# Nanobody substitutions against a Spirochaetota 8-oxo-dGTP diphosphatase

The target was 8-oxo-dGTP diphosphatase from Spirochaetota: MSYSSSPVCRSVAGIALRKARVLVGRRKPGGALGGKWEFPGGKREPGESDEDALIREYDEEFGVAVAVGAFLGESQFVNGDKRYGLAALLVELQAEPAELREHDELRWVDAVGLVALDLAESDRALLPFVLPLLA

The starting nanobody, numbered sequentially along its chain, was: QVQLVESGGGMVQPGGSLRLSCAASGFTLGDSHMSWVRRAPGKGPEWVSSIAQDGSKKLYADSVKGRFTISRDNAKNTLYLQMNSLKPEDTALYYCAKYSRTGRSVYLDWGQGTQVTVSS

Here is the predicted structure of the unmutated complex.
């Protein structure tokens, strides 16, 4: 895959690793993505870097500080005539999550567990970047 | 220089079979985590299958499990995807992908893809 132009809307996904497991969260029921699993993250706001967005999103969602590491890759999709992207970056949790707001479960999964989950489509497209890290 | 060249695509009827090949050069395929990814018209990339660098673990998307088999031939430096019981929803451009790390940078190397079209 190649990157032809910058997305109009950019979201970030944090890839937190513990040994051969990765953190995923299940979205609360009720939204378009209700009940789907994802790598926790969110929409980048105007003026934010990918790193700033992940720091903010993990604080808002879990009440936890993170250190942001390497960019792993991006999935892109088109809706109408606009481009949307989901960027995956490594994160290191500085503490255990203290709260959940938009998710009803967190889980540390190995590679087999990860591919078996009902992941949101954009997050499933990130698997080529994530699976090598779970070997 | 890493190069990946996919081949073996074509037009088949539903229920048919194809075997895709990915010829690798510039690296040892058997030392790498390799994936197959597909992109249907107007869609984003969809992960299909992966094989771990030691070959001990093969993973498949639910949509292809039981129908597709990833394998490799280290002597030929070639990755394969055997696709059986093909369905119209398998129509896509299929890429093989190599995970790479250079210092702190991470990226995937891709081939140009091979088109698979499943229609009656």
């Amino acid at each position: 895959m190649s990157y032809s132009s910058s997305p109009v809307c950019r979201s970030v996904a944090g890839i937190a690793l513990r040994k051969a497991r990765v953190l995923v969260g299940r979205r609360k029921p009720g939204g378009a993505l209700g009940g789907k699993w994802e790598f926790p993250g969110g929409k980048r706001e105007p003026g934010e870097s990918d790193e700033d967005a992940l720091i903010r999103e993990y604080d808002e969602e879990f009440g936890v500080a993170v250190a942001v590491g390497a960019f792993l890759g991006e999935s892109q999709f088109v809706n109408g005539d606009k481009r949307y992207g989901l960027a995956a970056l490594l994160v290191e949790l500085q503490a255990e999550p203290a709260e959940l707001r938009e998710h009803d479960e967190l889980r540390w999964v190995d590679a087999v567990g990860l591919v078996a989950l009902d992941l949101a489509e954009s997050d499933r497209a990130l698997l080529p970047f994530v699976l090598p890290l779970l070997a | 220089q890493v190069q990946l060249v996919e081949s073996g695509g074509g037009m088949v009827q539903p229920g048919g079979s194809l075997r895709l090949s990915c010829a690798a050069s510039g690296f040892t395929l058997g030392d790498s985590h390799m994936s197959w990814v597909r992109r249907a018209p107007g869609k984003g990339p969809e992960w299909v299958s992966s094989i771990a660098q030691d070959g001990s673990k093969k993973l498949y998307a639910d949509s292809v499990k039981g129908r597709f088999t990833i394998s490799r031939d280290n002597a030929k430096n070639t990755l394969y995807l055997q696709m059986n019981s093909l369905k119209p929803e398998d129509t896509a451009l299929y890429y093989c992908a190599k995970y790479s790390r250079t210092g702190r940078s991470v990226y995937l190397d891709w081939g140009q893809g091979t088109q698979v079209t499943v229609s009656s």

All structures and binding changes came from computed predictions of each variant's interface, not from measurements.

## S35->D and V106->F

Pairing S35->D in CDR1 with V106->F in CDR3 put the mutant far behind in the prediction. S35 had grazed target P128, and V106 had rested against target L72. The mutant could not be placed reliably, perhaps because of the added charge or bulk, and the starting design remained the parent sequence.

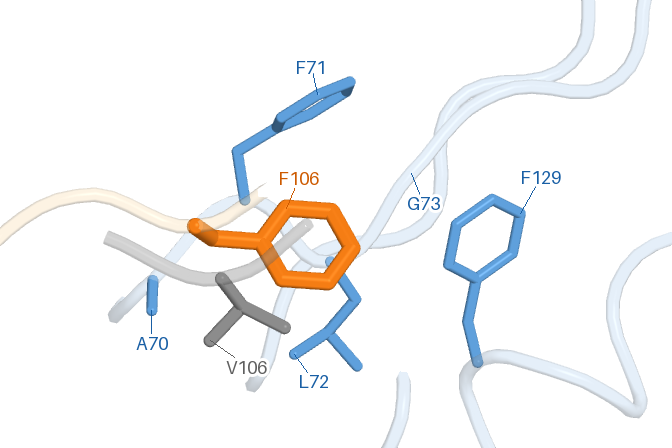
V106->F overlaid on the earlier pose near target L72 and F129, with the old side chain gray, the new one orange and target residues blue. The close-ups each come from a single predicted structure, whose polar contacts are dashed; the text counts only contacts that most of the models share.

## Y99->L

Y99->L, in CDR3, came out far ahead in the prediction. Tyrosine had packed only against target P132, whereas leucine also reached F129 and L133. Its branched, nonpolar side chain apparently fitted this hydrophobic helix better, and the mutant became the parent sequence.

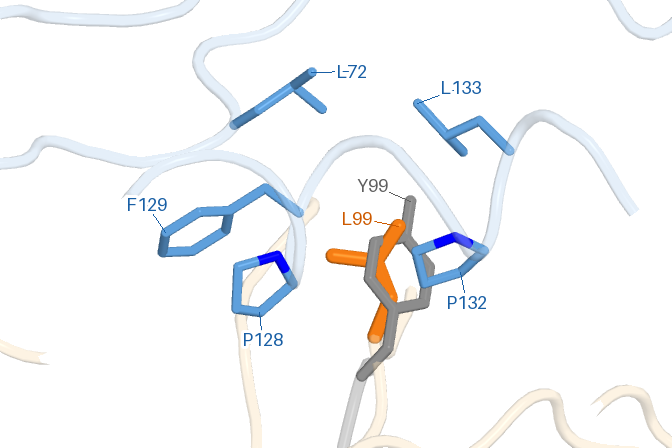
Y99->L beside target F129, P132 and L133.

## L99->W

With L99->W, the prediction fell far behind the parent sequence. Leucine's contacts with target F129, P132 and L133 gave way to an uncertain binding arrangement. The large indole may have been hard to accommodate in this background, and L99 stayed.

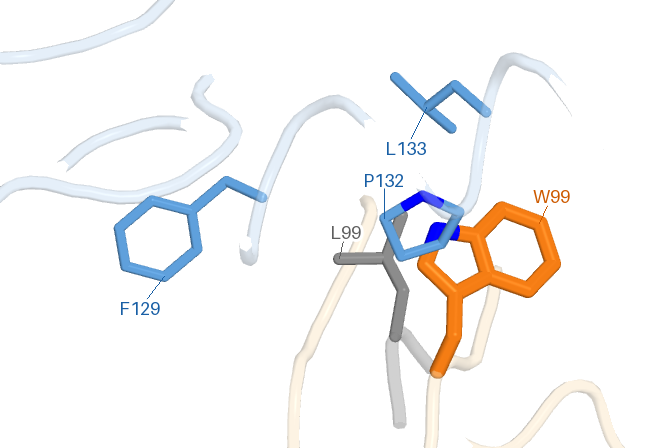
L99->W with target F129, P132 and L133.

## L99->W, R104->G and L108->I

The CDR3 combination L99->W, R104->G and L108->I finished far behind in the prediction and was dropped. Besides replacing L99, it altered residues that had brushed target A70 (R104) and lain against target P128 and F129 (L108). No dependable complex emerged to show which change mattered.

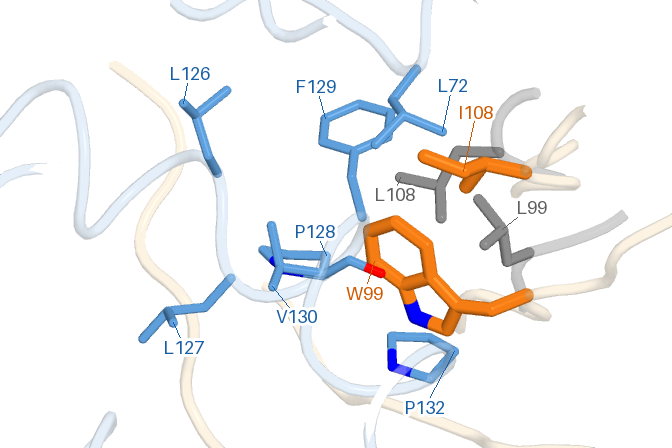
L99->W and L108->I overlaid on the earlier pose near target P128, F129 and P132.

## Q53->D, L59->V and V106->I

The prediction placed Q53->D and L59->V in CDR2, together with V106->I, far behind. Q53 had only skimmed target A135 and V106 had met L72, while L59 had covered target A111, V112, V115 and L131. Shortening that leucine may have cost packing, but the mutant's placement was too uncertain to tell, and none of the substitutions was kept.

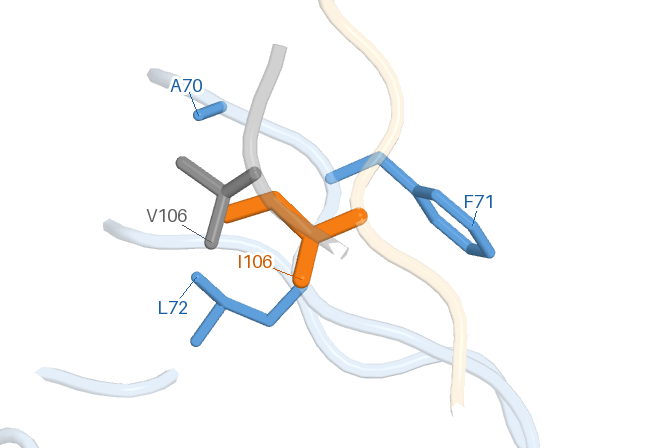
V106->I near target A70, F71 and L72.

## Q53->P

Q53->P came out behind in the prediction and was set aside. The faint contact with target A135 disappeared, and binder L59 lost its packing against target V115. Proline restricts the backbone, so it may have reshaped CDR2 enough to disturb a residue farther along.

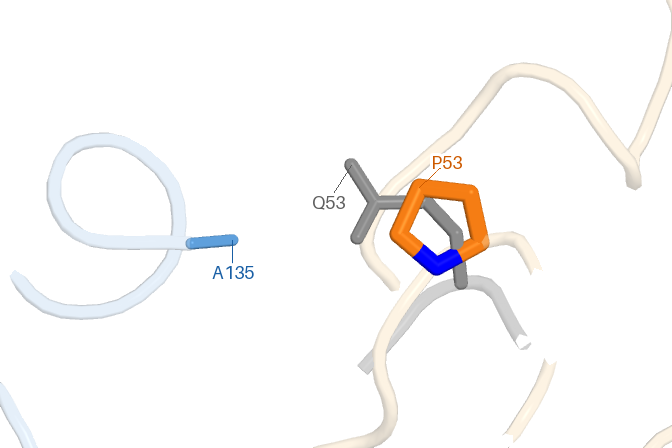
Q53->P near target A135.

## L99->K

L99->K left the mutant far behind in the prediction, so leucine stayed. Lysine hydrogen-bonded to the backbone of target L133 and still packed against that residue, but lost F129 and P132. The nanobody shifted: V106 traded target L72 for L90, L108 traded target P128 for P132, and L59 let go of target L131. A hydrogen bond seemed poor compensation for putting a charge on this nonpolar patch.

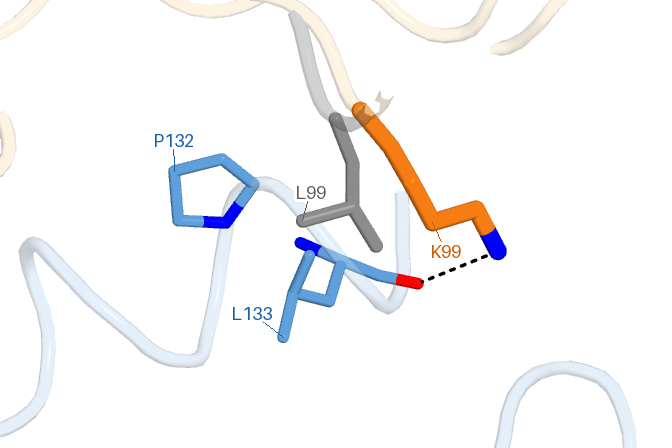
L99->K near target P132 and L133, with the old binder overlaid on the new pose.

## H33->W, L99->W and L108->I

Combining H33->W in CDR1 with L99->W and L108->I brought the mutant out ahead in the prediction, making it the parent sequence. W33 kept histidine's contacts with target L131 and P132 and added A135. W99 retained leucine's packing partners and hydrogen-bonded to the backbone of target F129. I108 still met target P128 and F129, although binder L59 lost target A111.

Both earlier W99 mutants had carried H33, which suggested that the two tryptophans worked together. No substitution could take sole credit.

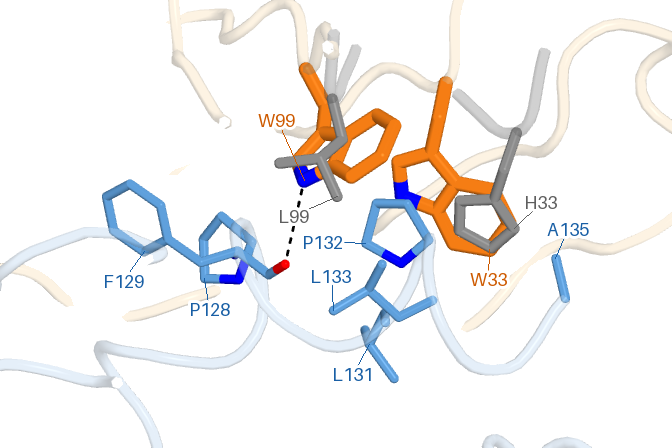
L99->W and H33->W beside target F129, L131, P132, L133 and A135.

## Q53->P, W99->Y and I108->L

The mutant carrying Q53->P, W99->Y and I108->L landed far behind in the prediction and was discarded. It had no trustworthy binding geometry. Q53 had lacked a stable contact, so losing W99's packing and hydrogen bond at target F129 was a plausible cause, though proline had also been unfavorable on its own.

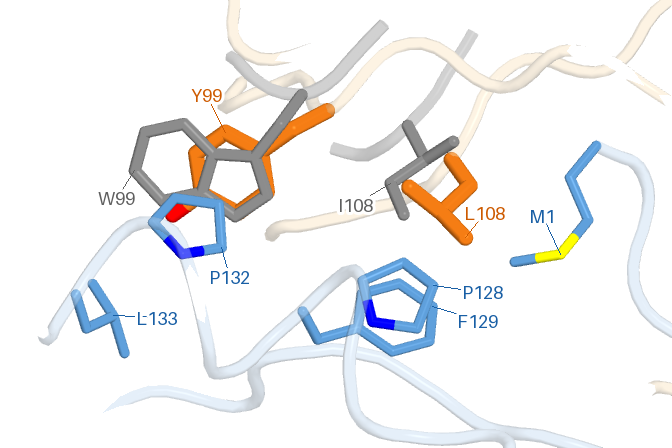
W99->Y and I108->L near target P128, F129, P132 and L133.

## W99->N

On its own, W99->N came out far behind in the prediction. Asparagine touched only target P132, giving up F129, L133 and the hydrogen bond, while binder W33 lost target L131. A small polar side chain probably could not cover the patch, and W99 was retained.

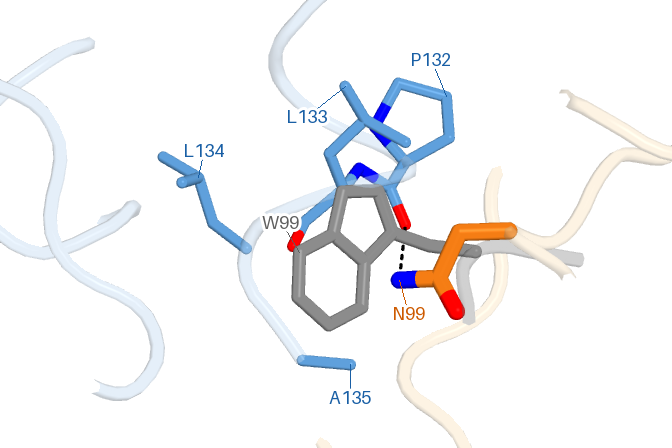
W99->N near target P132 and L133, with the old binder overlaid on the new pose.

## R101->E

Reversing a CDR3 charge with R101->E sent the prediction far behind, and arginine was kept. R101 had only brushed target L133, yet the mutant could not be positioned with confidence. So light a contact did not explain so large a change.

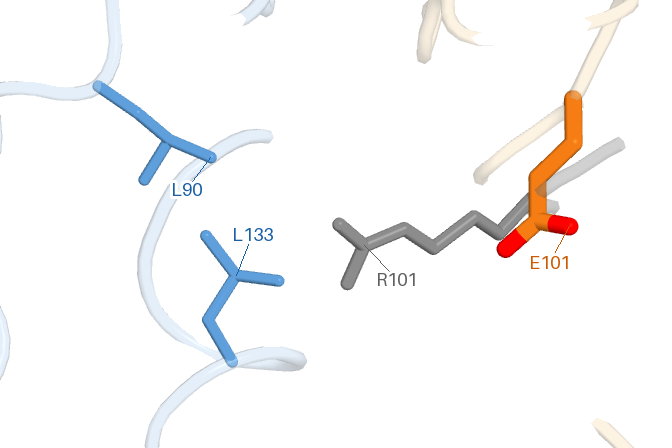
R101->E near target L90 and L133.

## W33->L and K57->V

W33->L, with K57->V in CDR2, ended far behind in the prediction and was not carried forward. W33 had spanned target L131, P132 and A135, whereas K57 had merely grazed target L134 and A135. Losing the broad ring seemed the likelier cause, but there was no reliable complex to check.

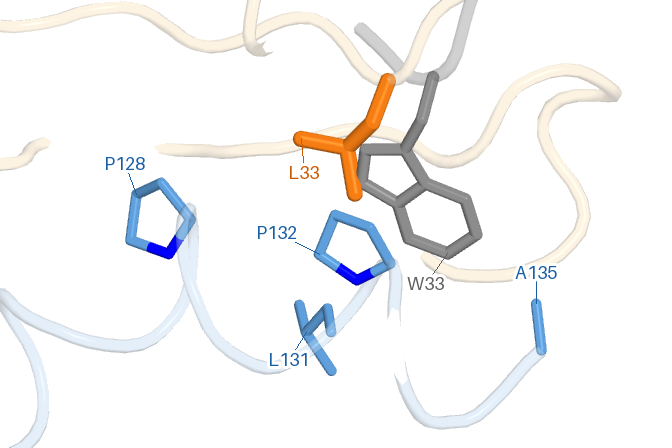
W33->L beside target L131, P132 and A135.

## W33->F, K57->I and I108->S

Together, W33->F, K57->I and I108->S fell far behind in the prediction, leaving the parent sequence unchanged. No convincing arrangement was found. The smaller ring at 33 may have covered less of the helix, and serine removed the nonpolar bulk that had met target P128 and F129.

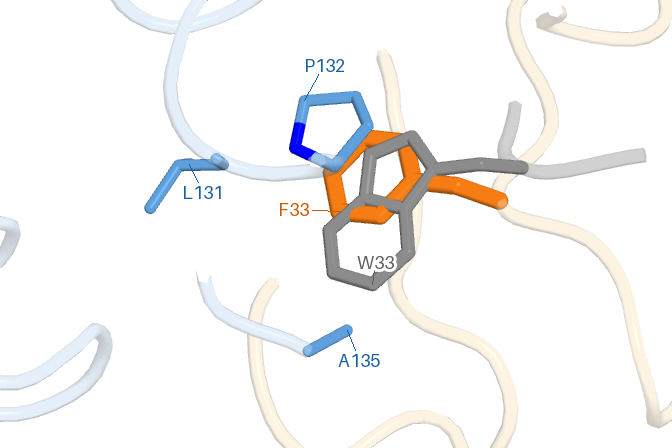
W33->F with target L131, P132 and A135.

## W33->Y, K57->D and R104->D

The prediction put W33->Y, K57->D and R104->D behind the parent sequence, which was kept. Y33 held target L131 and P132 but missed A135, D57 lost the light touch on target L134 and A135, and D104 still skimmed target A70. Tyrosine's shorter reach or the added negative charge could have been responsible.

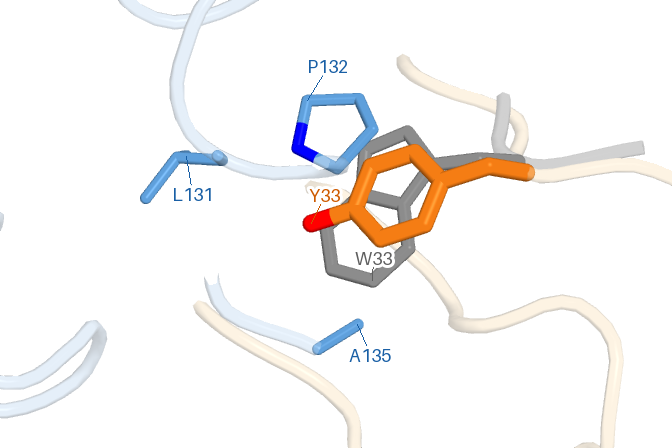
W33->Y near target L131, P132 and A135.

## W33->I

W33->I alone came out far behind in the prediction, so tryptophan stayed. Without the indole lying across target L131, P132 and A135, the nanobody had no well-defined placement. Hydrophobicity was apparently insufficient here without a broad, flat surface.

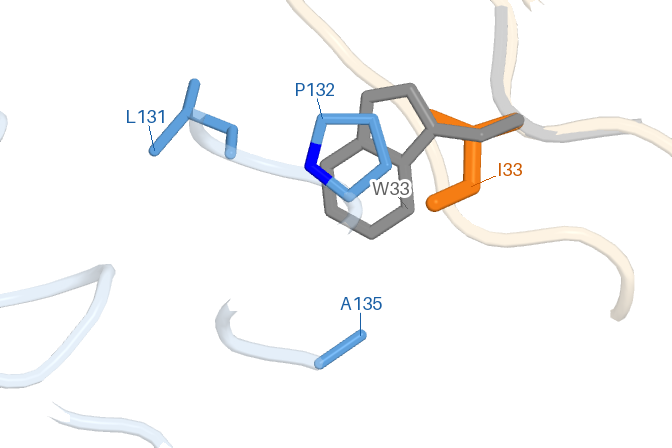
W33->I overlaid on the earlier pose near target L131, P132 and A135.

## R104->G and S105->T

The CDR3 pair R104->G and S105->T moved ahead in the prediction and was kept. G104 grazed target A70 as arginine had, T105 made a faint new contact with target F71, and binder R101 now packed against target L133. The loop may have settled more comfortably, though the two substitutions' effects could not be separated.

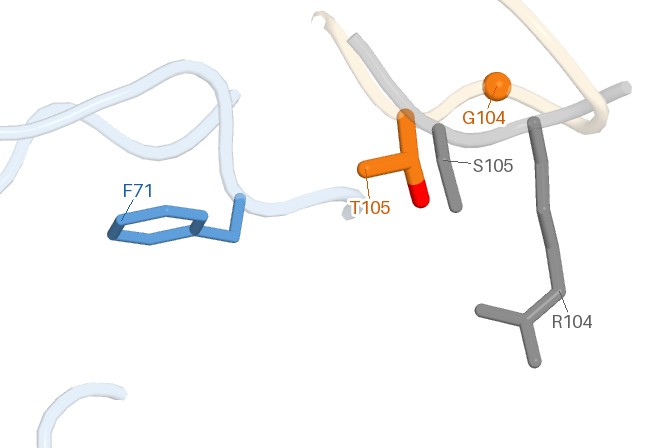
R104->G and S105->T near target F71.

## What the predictions favored

The best design carried H33->W, Y99->W, R104->G, S105->T and L108->I. It came out far ahead of the start in the prediction, with a confidently modelled interface.

Its sequence was: QVQLVESGGGMVQPGGSLRLSCAASGFTLGDSWMSWVRRAPGKGPEWVSSIAQDGSKKLYADSVKGRFTISRDNAKNTLYLQMNSLKPEDTALYYCAKWSRTGGTVYIDWGQGTQVTVSS

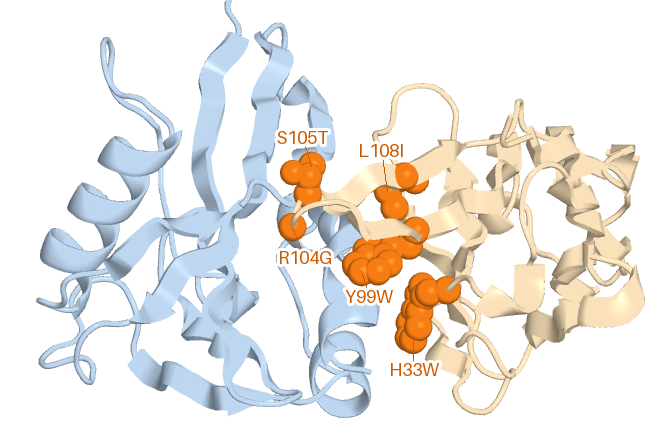
The final complex, with the target pale blue, the binder pale orange and side chains that differ from the start as orange spheres.

The predictions favored broad nonpolar coverage of the target surface from L127 to A135. At binder position 33, that meant tryptophan across target L131, P132 and A135. Position 99 needed a hydrophobic side chain reaching target F129, P132 and L133. Leucine served alongside H33, while tryptophan, with its backbone hydrogen bond, came out ahead only in company with W33 and I108.

Around these, framework V37 met target P128, and W47 covered target V115, L127, P128 and L131, though neither was varied. Aliphatic side chains completed the interface: L59 against target V112 and L131, V106 against target L72, and leucine or isoleucine at 108 against target P128 and F129. Arginine was favored over glutamate at 101, beside target L133.

The clearest things to avoid, according to the predictions, were lysine or asparagine at 99, isoleucine at 33, proline at 53 and glutamate at 101. Every mutant that replaced W33 or introduced an acidic residue also fell behind, although most of those carried other substitutions too.